A loop proline, flanked by a threonine and a tyrosine, lay at the center of the site on large ribosomal subunit protein uL30 from Methanoculleus marisnigri. The binder was a 123-residue nanobody, numbered sequentially rather than by an antibody scheme. All structures were modeled, so every effect on binding is a prediction, not a measurement.

Target sequence: MYAVVQVRGVVKTNHEIKDTLKMLRLHHVNHCVLVPDTPAYLGMIRKVKDFVAYGEVDKDTLATLLRTRGRLTGDEKLTDEYVRAHTPYADIDEFAAALCDGEMSFRDLVEIKPVLRLHPPRKGYKTIKRTFQQGGALGYYGPQINDLLYKMR

Starting nanobody: QVQLQESGGGLVQAGDSLRLSCAASGRKFKLYIVGWFRQAPGKEREFVAASAREPKIADSVKGRFTISRNNAKNTVYLQMNSLKPEDTAVYYCVAIKYANARDIEDPDDYDYWGQGTQVTVSS

Folding the sequences together gives this model.
């Protein structure tokens, strides 16, 4: 399970980049989506690699984001009560684990918003002109994506 | 979409046990509530059991019937012990997505129904 965060805006970019971000449901900086680690989704991420940060999200970080940023239609907060009522899981912690394991996705729920609107990271992003390996904000973080996501909670 | 097929019905004597099976086809079986209703001749459909997050058993069969599920096999089981002639009915496997469930004891809440299996308990 990858978390994908939009780090850069798309003003004056080519239509392929805009279309790929749209297909990923990424329309704004600091928005985050969850994607399975399939070749098709990895291909989409690679097309937009200069606009996103991504990596393997863990269940604990995801549970934190769901509690702080999870939203239902009508902009109501995601709650443990909603999870108990509409899923086989007892709380947000179990739901986050199920999302990470691929047992469930946001598409299995009608009322949940599939995009997490994250807070800008504490102390800002590193440079948006370089990759994470080069000391910047872009591209593949591996498990260190969880450190960025936590700063965005 | 899920399709449901019951098996295990038959003729038994009072006091016997039966195990009904419901095999489901379709994706993401774990995300469905799967349960059982029964209908005796001339009567309305009666809730028997549901394999929700917490199993729910109808009061009329509590202590005699149990429900279990095996998500790896896409199967739900109704274990019926100490059968009585009053348990004679057609037993239907039913399913609904957790996301759509509102009242799991209401037969109209369920979107998917099996063909039913006859259970007959002689005295």
């Amino acid at each position: 399970m990858y978390a994908v965060v939009q780090v850069r805006g798309v003003v004056k970019t080519n239509h392929e980049i805009k279309d790929t971000l749209k297909m990923l449901r990424l329309h704004h900086v600091n928005h985050c989506v969850l994607v399975p680690d399939t070749p098709a989704y990895l291909g989409m991420i690679r097309k937009v690699k200069d606009f996103v940060a991504y990596g393997e999200v863990d269940k604990d970080t995801l549970a934190t984001l769901l509690r702080t940023r999870g939203r239902l239609t009508g902009d109501e907060k995601l709650t443990d009560e909603y999870v108990r009522a509409h899923t086989p899981y007892a709380d947000i912690d179990e739901f986050a684990a199920a999302l990470c394991d691929g047992e469930m996705s946001f598409r299995d729920l009608v009322e949940i918003k599939p995009v997490l609107r994250l807070h800008p990271p504490r102390k800002g992003y590193k440079t948006i002109k370089r990759t994470f390996q080069q000391g910047g904000a872009l591209g593949y973080y591996g498990p260190q994506i969880n450190d960025l996501l936590y700063k965005m909670r | 979409q899920v399709q449901l097929q019951e098996s295990g019905g038959g003729l038994v004597q009072a006091g016997d046990s039966l195990r009904l099976s419901c095999a489901a086809s379709g994706r993401k079986f774990k995300l469905y509530i799967v349960g059982w209703f029964r209908q005796a001749p001339g009567k309305e459909r009666e809730f028997v059991a549901a394999s929700a997050r917490e199993p729910k058993i109808a009061d009329s069969v509590k202590g005699r019937f149990t429900i279990s599920r095996n998500n790896a096999k896409n199967t739900v089981y109704l274990q019926m012990n100490s059968l009585k002639p009053e348990d004679t009915a057609v037993y239907y496997c039913v399913a609904i997505k957790y996301a759509n469930a509102r009242d799991i004891e209401d037969p109209d809440d369920y979107d998917y129904w099996g063909q039913g299996t006859q259970v007959t308990v002689s005295s």

Initially, the target's Pro88 was surrounded by binder residues Leu31 (CDR1), Arg53 (CDR2) and Tyr98 (CDR3). The binder's Lys28 and Lys30 formed salt bridges with target Asp108 and Glu103, respectively, and its Ala99 shared a backbone hydrogen bond with target His86. Each trial mutated the best binder so far, the incumbent.

When K28R/K30S was applied in trial 1, predicted binding went down sharply. The variant could not be placed reliably on the target. Serine removed the charge that had paired with target Glu103 and much of the side chain that had lain against Tyr89, while arginine offered Asp108 a bulkier cation. Either change could have been responsible.

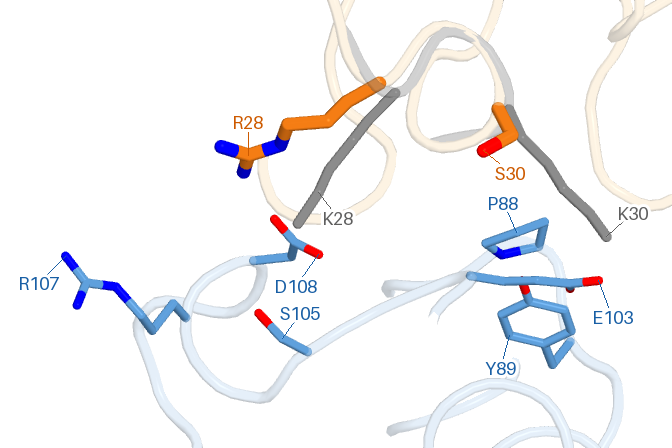
K28R/K30S overlaid on the earlier pose near target Tyr89, Glu103 and Asp108, with old side chains gray, new ones orange and target residues blue. Each close-up shows one of several predicted models, with close polar atoms joined by dashes; some don't hold up in repeat predictions, and the text doesn't count them.

Given K30H/I96V in trial 2, the model expected improved binding. His30 exchanged lysine's salt bridge and Tyr89 contact for a hydrogen bond to the backbone of target Glu103. Position 96, in CDR3, had no persistent target contact before or after. The new bond was a plausible, though not isolated, source of the gain, and both mutations were carried forward.

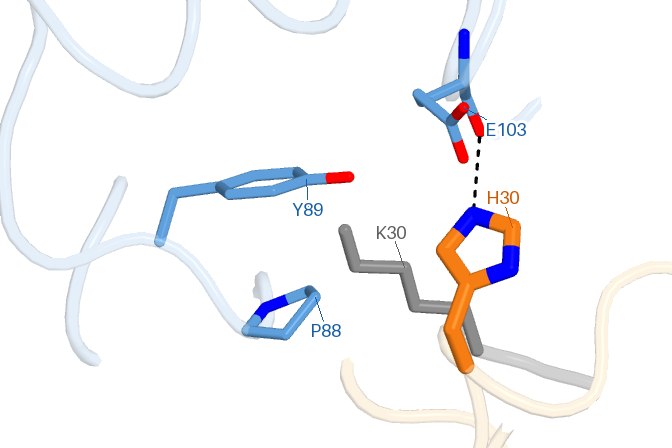
K30H beside target Pro88, Tyr89 and Glu103.

With P55D/E105R installed in trial 3, the nanobody was predicted to be a superior binder. Neither position 55 in CDR2 nor position 105 in CDR3 touched the target consistently in either form, so contacts did not explain the result. Both mutations entered the incumbent.

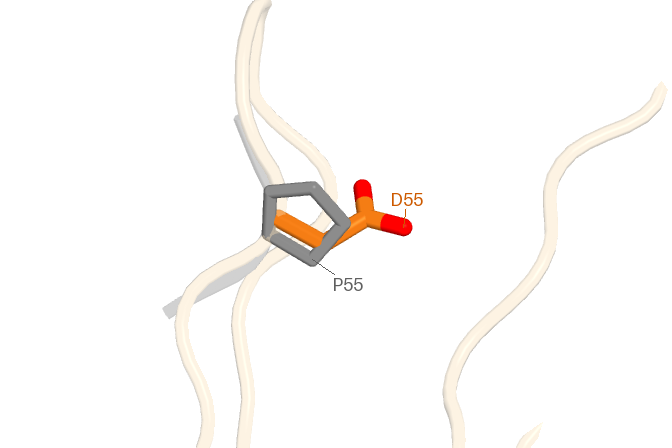
P55D, with no target residue close enough to be drawn.

In trial 4, the H30F/Y98L form performed far worse than the incumbent in the model. No dependable complex emerged. Phenylalanine could not reproduce histidine's hydrogen bond to target Glu103, and leucine removed the flat ring that had rested on Thr87 and Pro88. Both losses may have mattered.

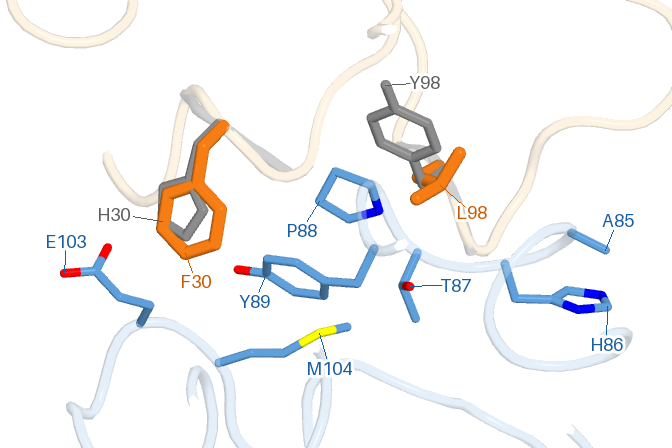
H30F/Y98L overlaid on the earlier pose near target Thr87, Pro88 and Glu103.

Following R53Y/Y98F in trial 5, the nanobody was expected to bind much less tightly. Its placement became uncertain. The binder's Arg53 had stretched across target Arg84, Pro88, Tyr89 and Ala90, despite sharing a positive charge with Arg84. A rigid ring may have followed that surface poorly, although position 98 also lost its hydroxyl.

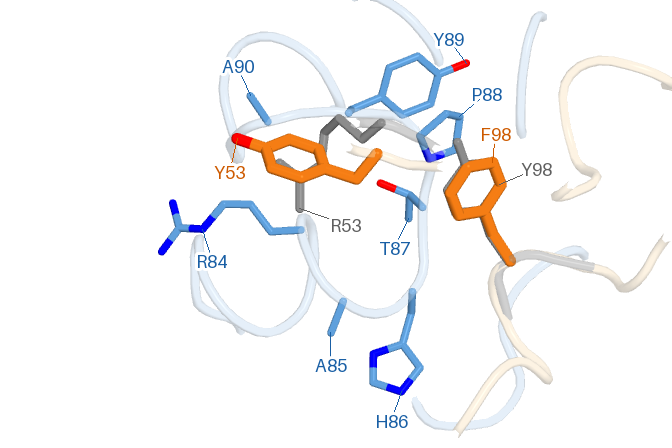
R53Y/Y98F overlaid on the earlier pose along target Arg84 to Ala90.

In trial 6, K28Y/R53Y strongly disfavored predicted binding. Tyrosine at position 53 again accompanied an unresolved binding mode, this time with Tyr98 intact. However, replacing Lys28 also removed the charge needed for the salt bridge to target Asp108, so the causes could not be separated.

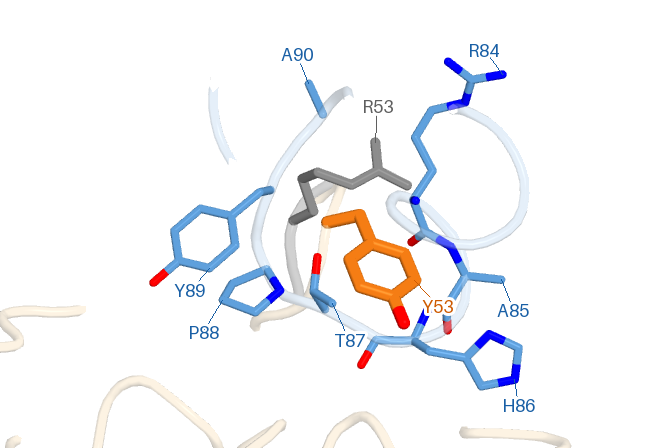
R53Y overlaid on the earlier pose near target Arg84, Pro88 and Ala90.

When L31K/A99V was applied in trial 7, computed binding fell steeply. The model found no convincing orientation. Leu31 had nestled among target Pro88, Met104 and Asp108, a partly nonpolar niche where burying a charge could be costly. Valine added a branch beside the backbone hydrogen bond to target His86 and may have crowded it.

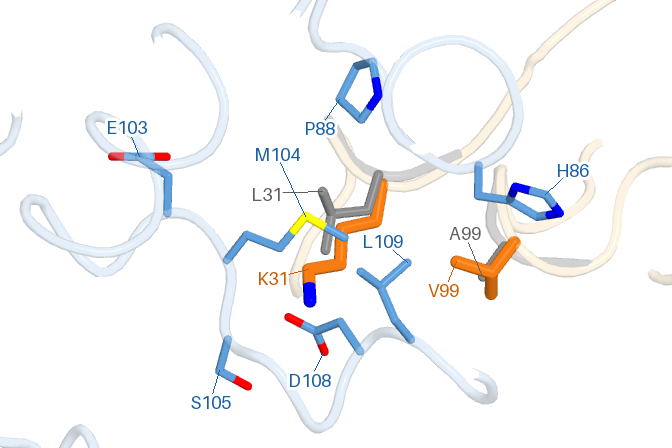
L31K/A99V overlaid on the earlier pose near target His86, Pro88, Met104 and Asp108.

Given H30L/R53W in trial 8, the model expected greatly diminished binding. The complex was poorly defined. Leucine had no polar group to offer the backbone of target Glu103, and tryptophan put a broad ring system where a flexible arginine had followed the loop around Pro88.

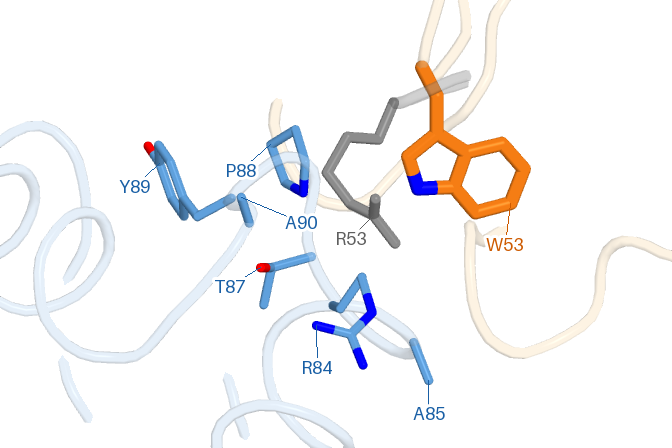
R53W near target Arg84, Pro88, Tyr89 and Ala90.

With R53G/Y98L installed in trial 9, the nanobody was predicted to be a far inferior binder. It had no reliable position on the target. Glycine eliminated the side chain that had covered target Arg84 and Pro88 to Ala90, while leucine replaced the ring on Thr87 and Pro88, probably stripping the proline of two partners at once.

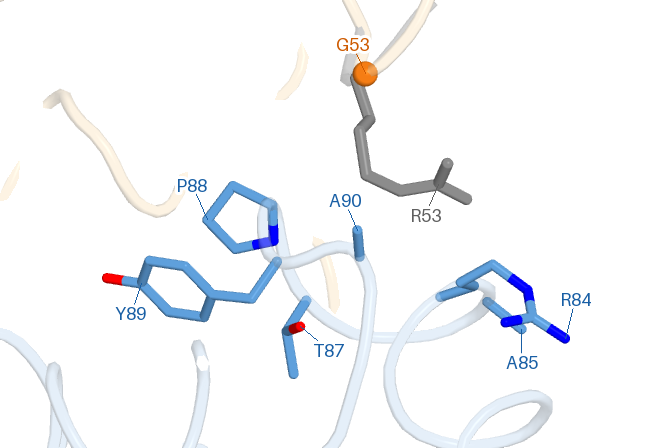
R53G overlaid on the earlier pose near target Arg84, Pro88 and Ala90.

In trial 10, the R53G/Y98R form ranked far below the incumbent in predicted binding. Again no arrangement was credible. With the side chain at position 53 gone, a charged, flexible arginine was presumably a poor substitute for tyrosine against the uncharged target residues Thr87 and Pro88.

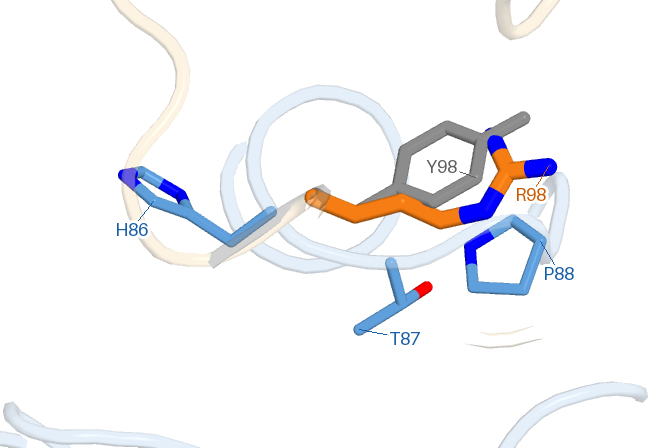
Y98R overlaid on the earlier pose beside target His86, Thr87 and Pro88.

Following R53G/Y98F in trial 11, the nanobody was expected to bind far more weakly. Keeping an aromatic ring at position 98 did not restore a defined complex. All three glycine variants had fared alike, suggesting that the contacts of the binder's Arg53 were worth more than relief from its repulsion with target Arg84.

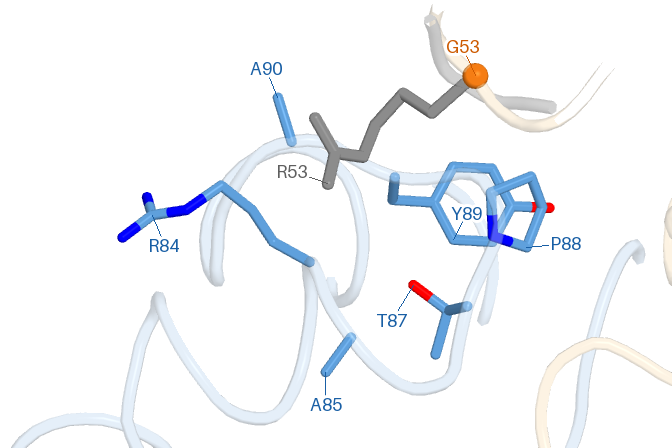
R53G overlaid on the earlier pose near target Arg84, Thr87, Pro88 and Tyr89.

In trial 12, R53S/Y98F disfavored predicted binding, though less severely. Ser53 hydrogen-bonded to the backbone of target Arg84 and still touched Pro88, but no longer reached Tyr89 or Ala90. Phe98 lay against target His86, Thr87 and Pro88, while the binder's Ala99 lost its backbone bond to His86. Because trials 5 and 11 differed from this one only at position 53, serine was better tolerated there than tyrosine or glycine, perhaps owing to its hydrogen bond.

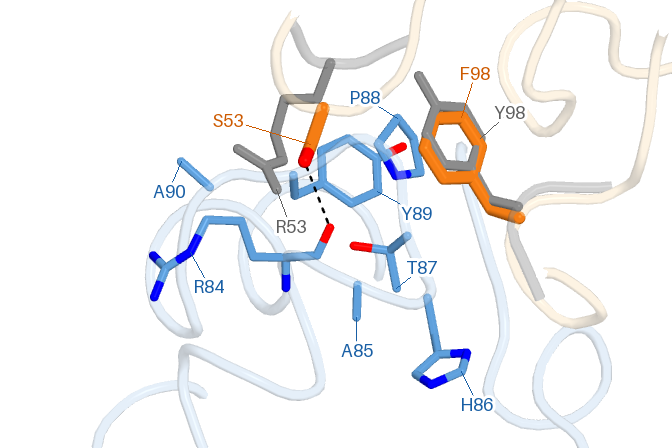
R53S/Y98F along target Arg84 to Ala90.

When L31G/Y98F was applied in trial 13, predicted binding dropped heavily. The model could not settle on a complex. Phe98 had been compatible with one in trial 12, which cast suspicion on glycine, since it vacated the space leucine had filled among target Pro88, Met104 and Asp108.

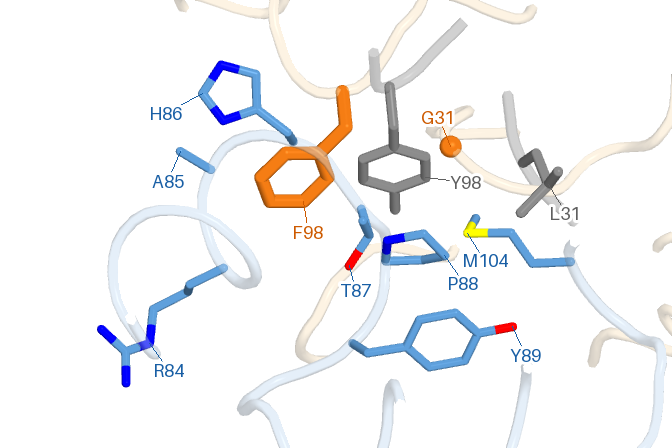
L31G/Y98F near target His86, Pro88 and Met104.

Given H30R/Y98F in trial 14, the model expected much poorer binding. No trustworthy placement was obtained, although arginine could in principle have paired with target Glu103 as the original lysine had. Positive charge at position 30 thus appeared insufficient, at least with the hydroxyl missing from position 98.

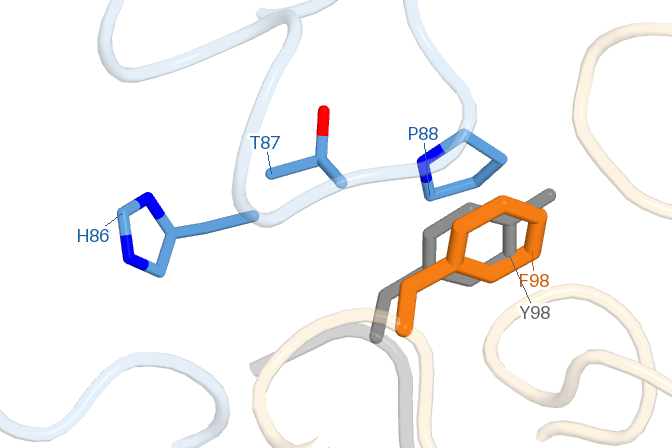
Y98F beside target His86, Thr87 and Pro88.

With N100Y/I104L installed in trial 15, the nanobody was predicted to be a better binder. In CDR3, Asn100 had made no lasting target contact, whereas Tyr100 rested on target Val110. Neighboring Ala99 gained a further hydrogen bond from its backbone to target His86 and a contact with Leu109. The binder's position 104 remained without a steady partner. The ring may have helped seat CDR3 on this hydrophobic patch, but it was not tested alone. Both mutations were retained.

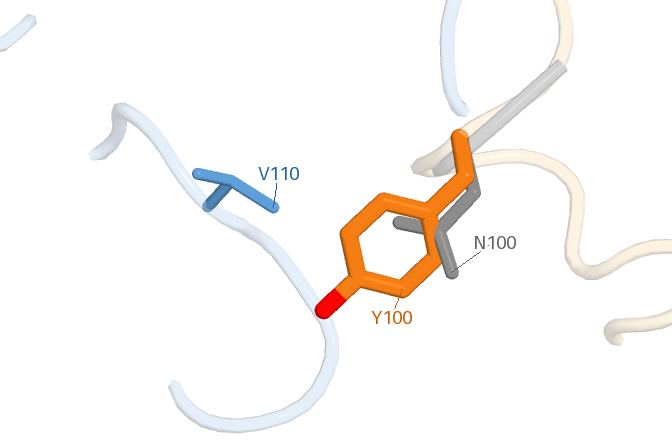
N100Y beside target Val110.

In trial 16, the K28E/L31I form performed far worse than the new incumbent in the model. Its orientation was undetermined. Glutamate put a negative charge where lysine had paired with target Asp108, probably turning attraction into repulsion. Isoleucine kept leucine's hydrophobicity but changed the shape presented to Pro88 and Met104.

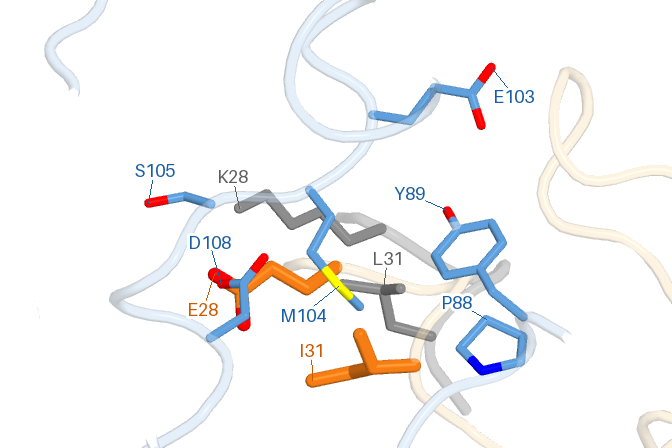
K28E/L31I near target Pro88, Met104 and Asp108.

Following R53S/Y98W in trial 17, the nanobody was expected to bind much less tightly. Trp98 kept the contacts with target His86, Thr87 and Pro88 and added a hydrogen bond to the Thr87 backbone. However, Ser53 only grazed target Arg84, giving up arginine's coverage of Pro88 to Ala90, and Ala99 lost the additional bond to His86. These losses apparently outweighed the new bond.

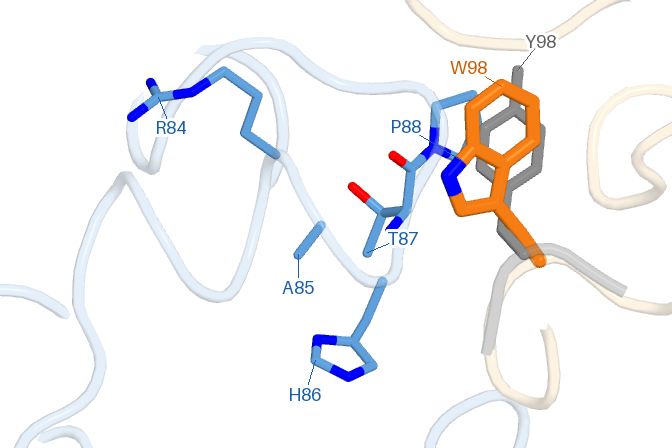
R53S/Y98W, showing Y98W near target Arg84 to Pro88.

In trial 18, A99I/Y100N strongly disfavored predicted binding. The binder could no longer be positioned with confidence. Reverting to asparagine removed the ring that had met target Val110, but earlier incumbents had formed defined complexes with Asn100. Isoleucine was therefore the likelier disruption, perhaps crowding the approach to target His86 and Leu109.

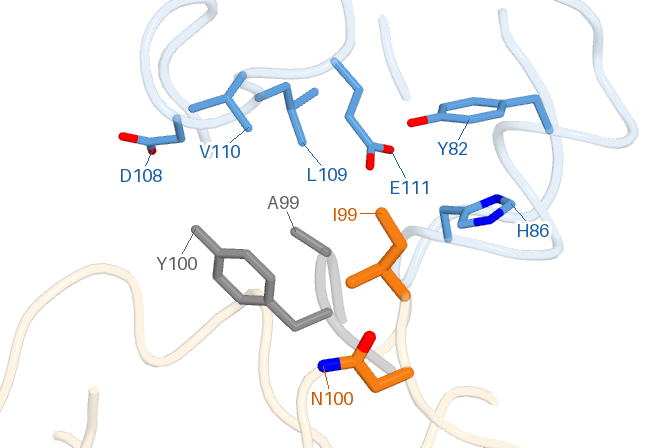
A99I/Y100N near target His86, Leu109 and Val110.

The best design overall came from trial 15 and carried K30H/P55D/I96V/N100Y/I104L/E105R. Its predicted binding was far better than that of the starting nanobody, and its interface was modeled with moderate confidence.

Final nanobody: QVQLQESGGGLVQAGDSLRLSCAASGRKFHLYIVGWFRQAPGKEREFVAASAREDKIADSVKGRFTISRNNAKNTVYLQMNSLKPEDTAVYYCVAVKYAYARDLRDPDDYDYWGQGTQVTVSS

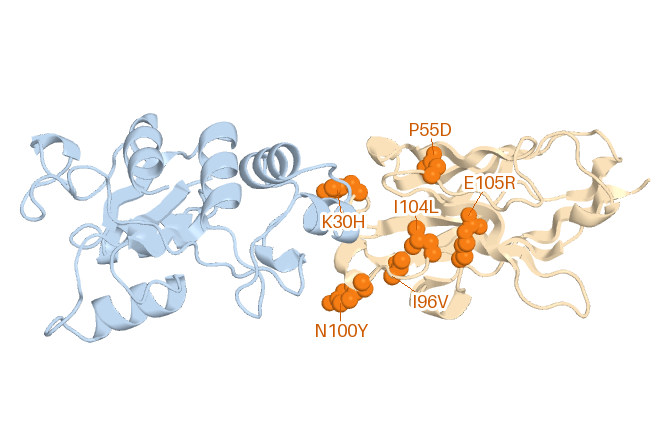
The final complex, with the target pale blue, the binder pale orange and side chains that differ from the start as orange spheres.

The predictions favored a binder that enclosed the target's Pro88 with leucine at position 31, a long arginine at 53 and tyrosine at 98. On the acidic side of the site, they favored lysine at 28 for the salt bridge to target Asp108 and histidine at 30 for a hydrogen bond to the Glu103 backbone. In CDR3, they favored a small alanine at 99, with its backbone bonded to target His86, and an aromatic tyrosine at 100 against Val110.

Because mutations came in pairs, individual preferences remained inferences. The changes to avoid appeared to be loss of Lys28, nonpolar residues at 30, charge or altered shape at 31, shortened or aromatic side chains at 53, replacement of Tyr98, and branched residues at 99. The like charge between binder Arg53 and target Arg84 seemed best left in place, since every variant that removed it was predicted to bind less well.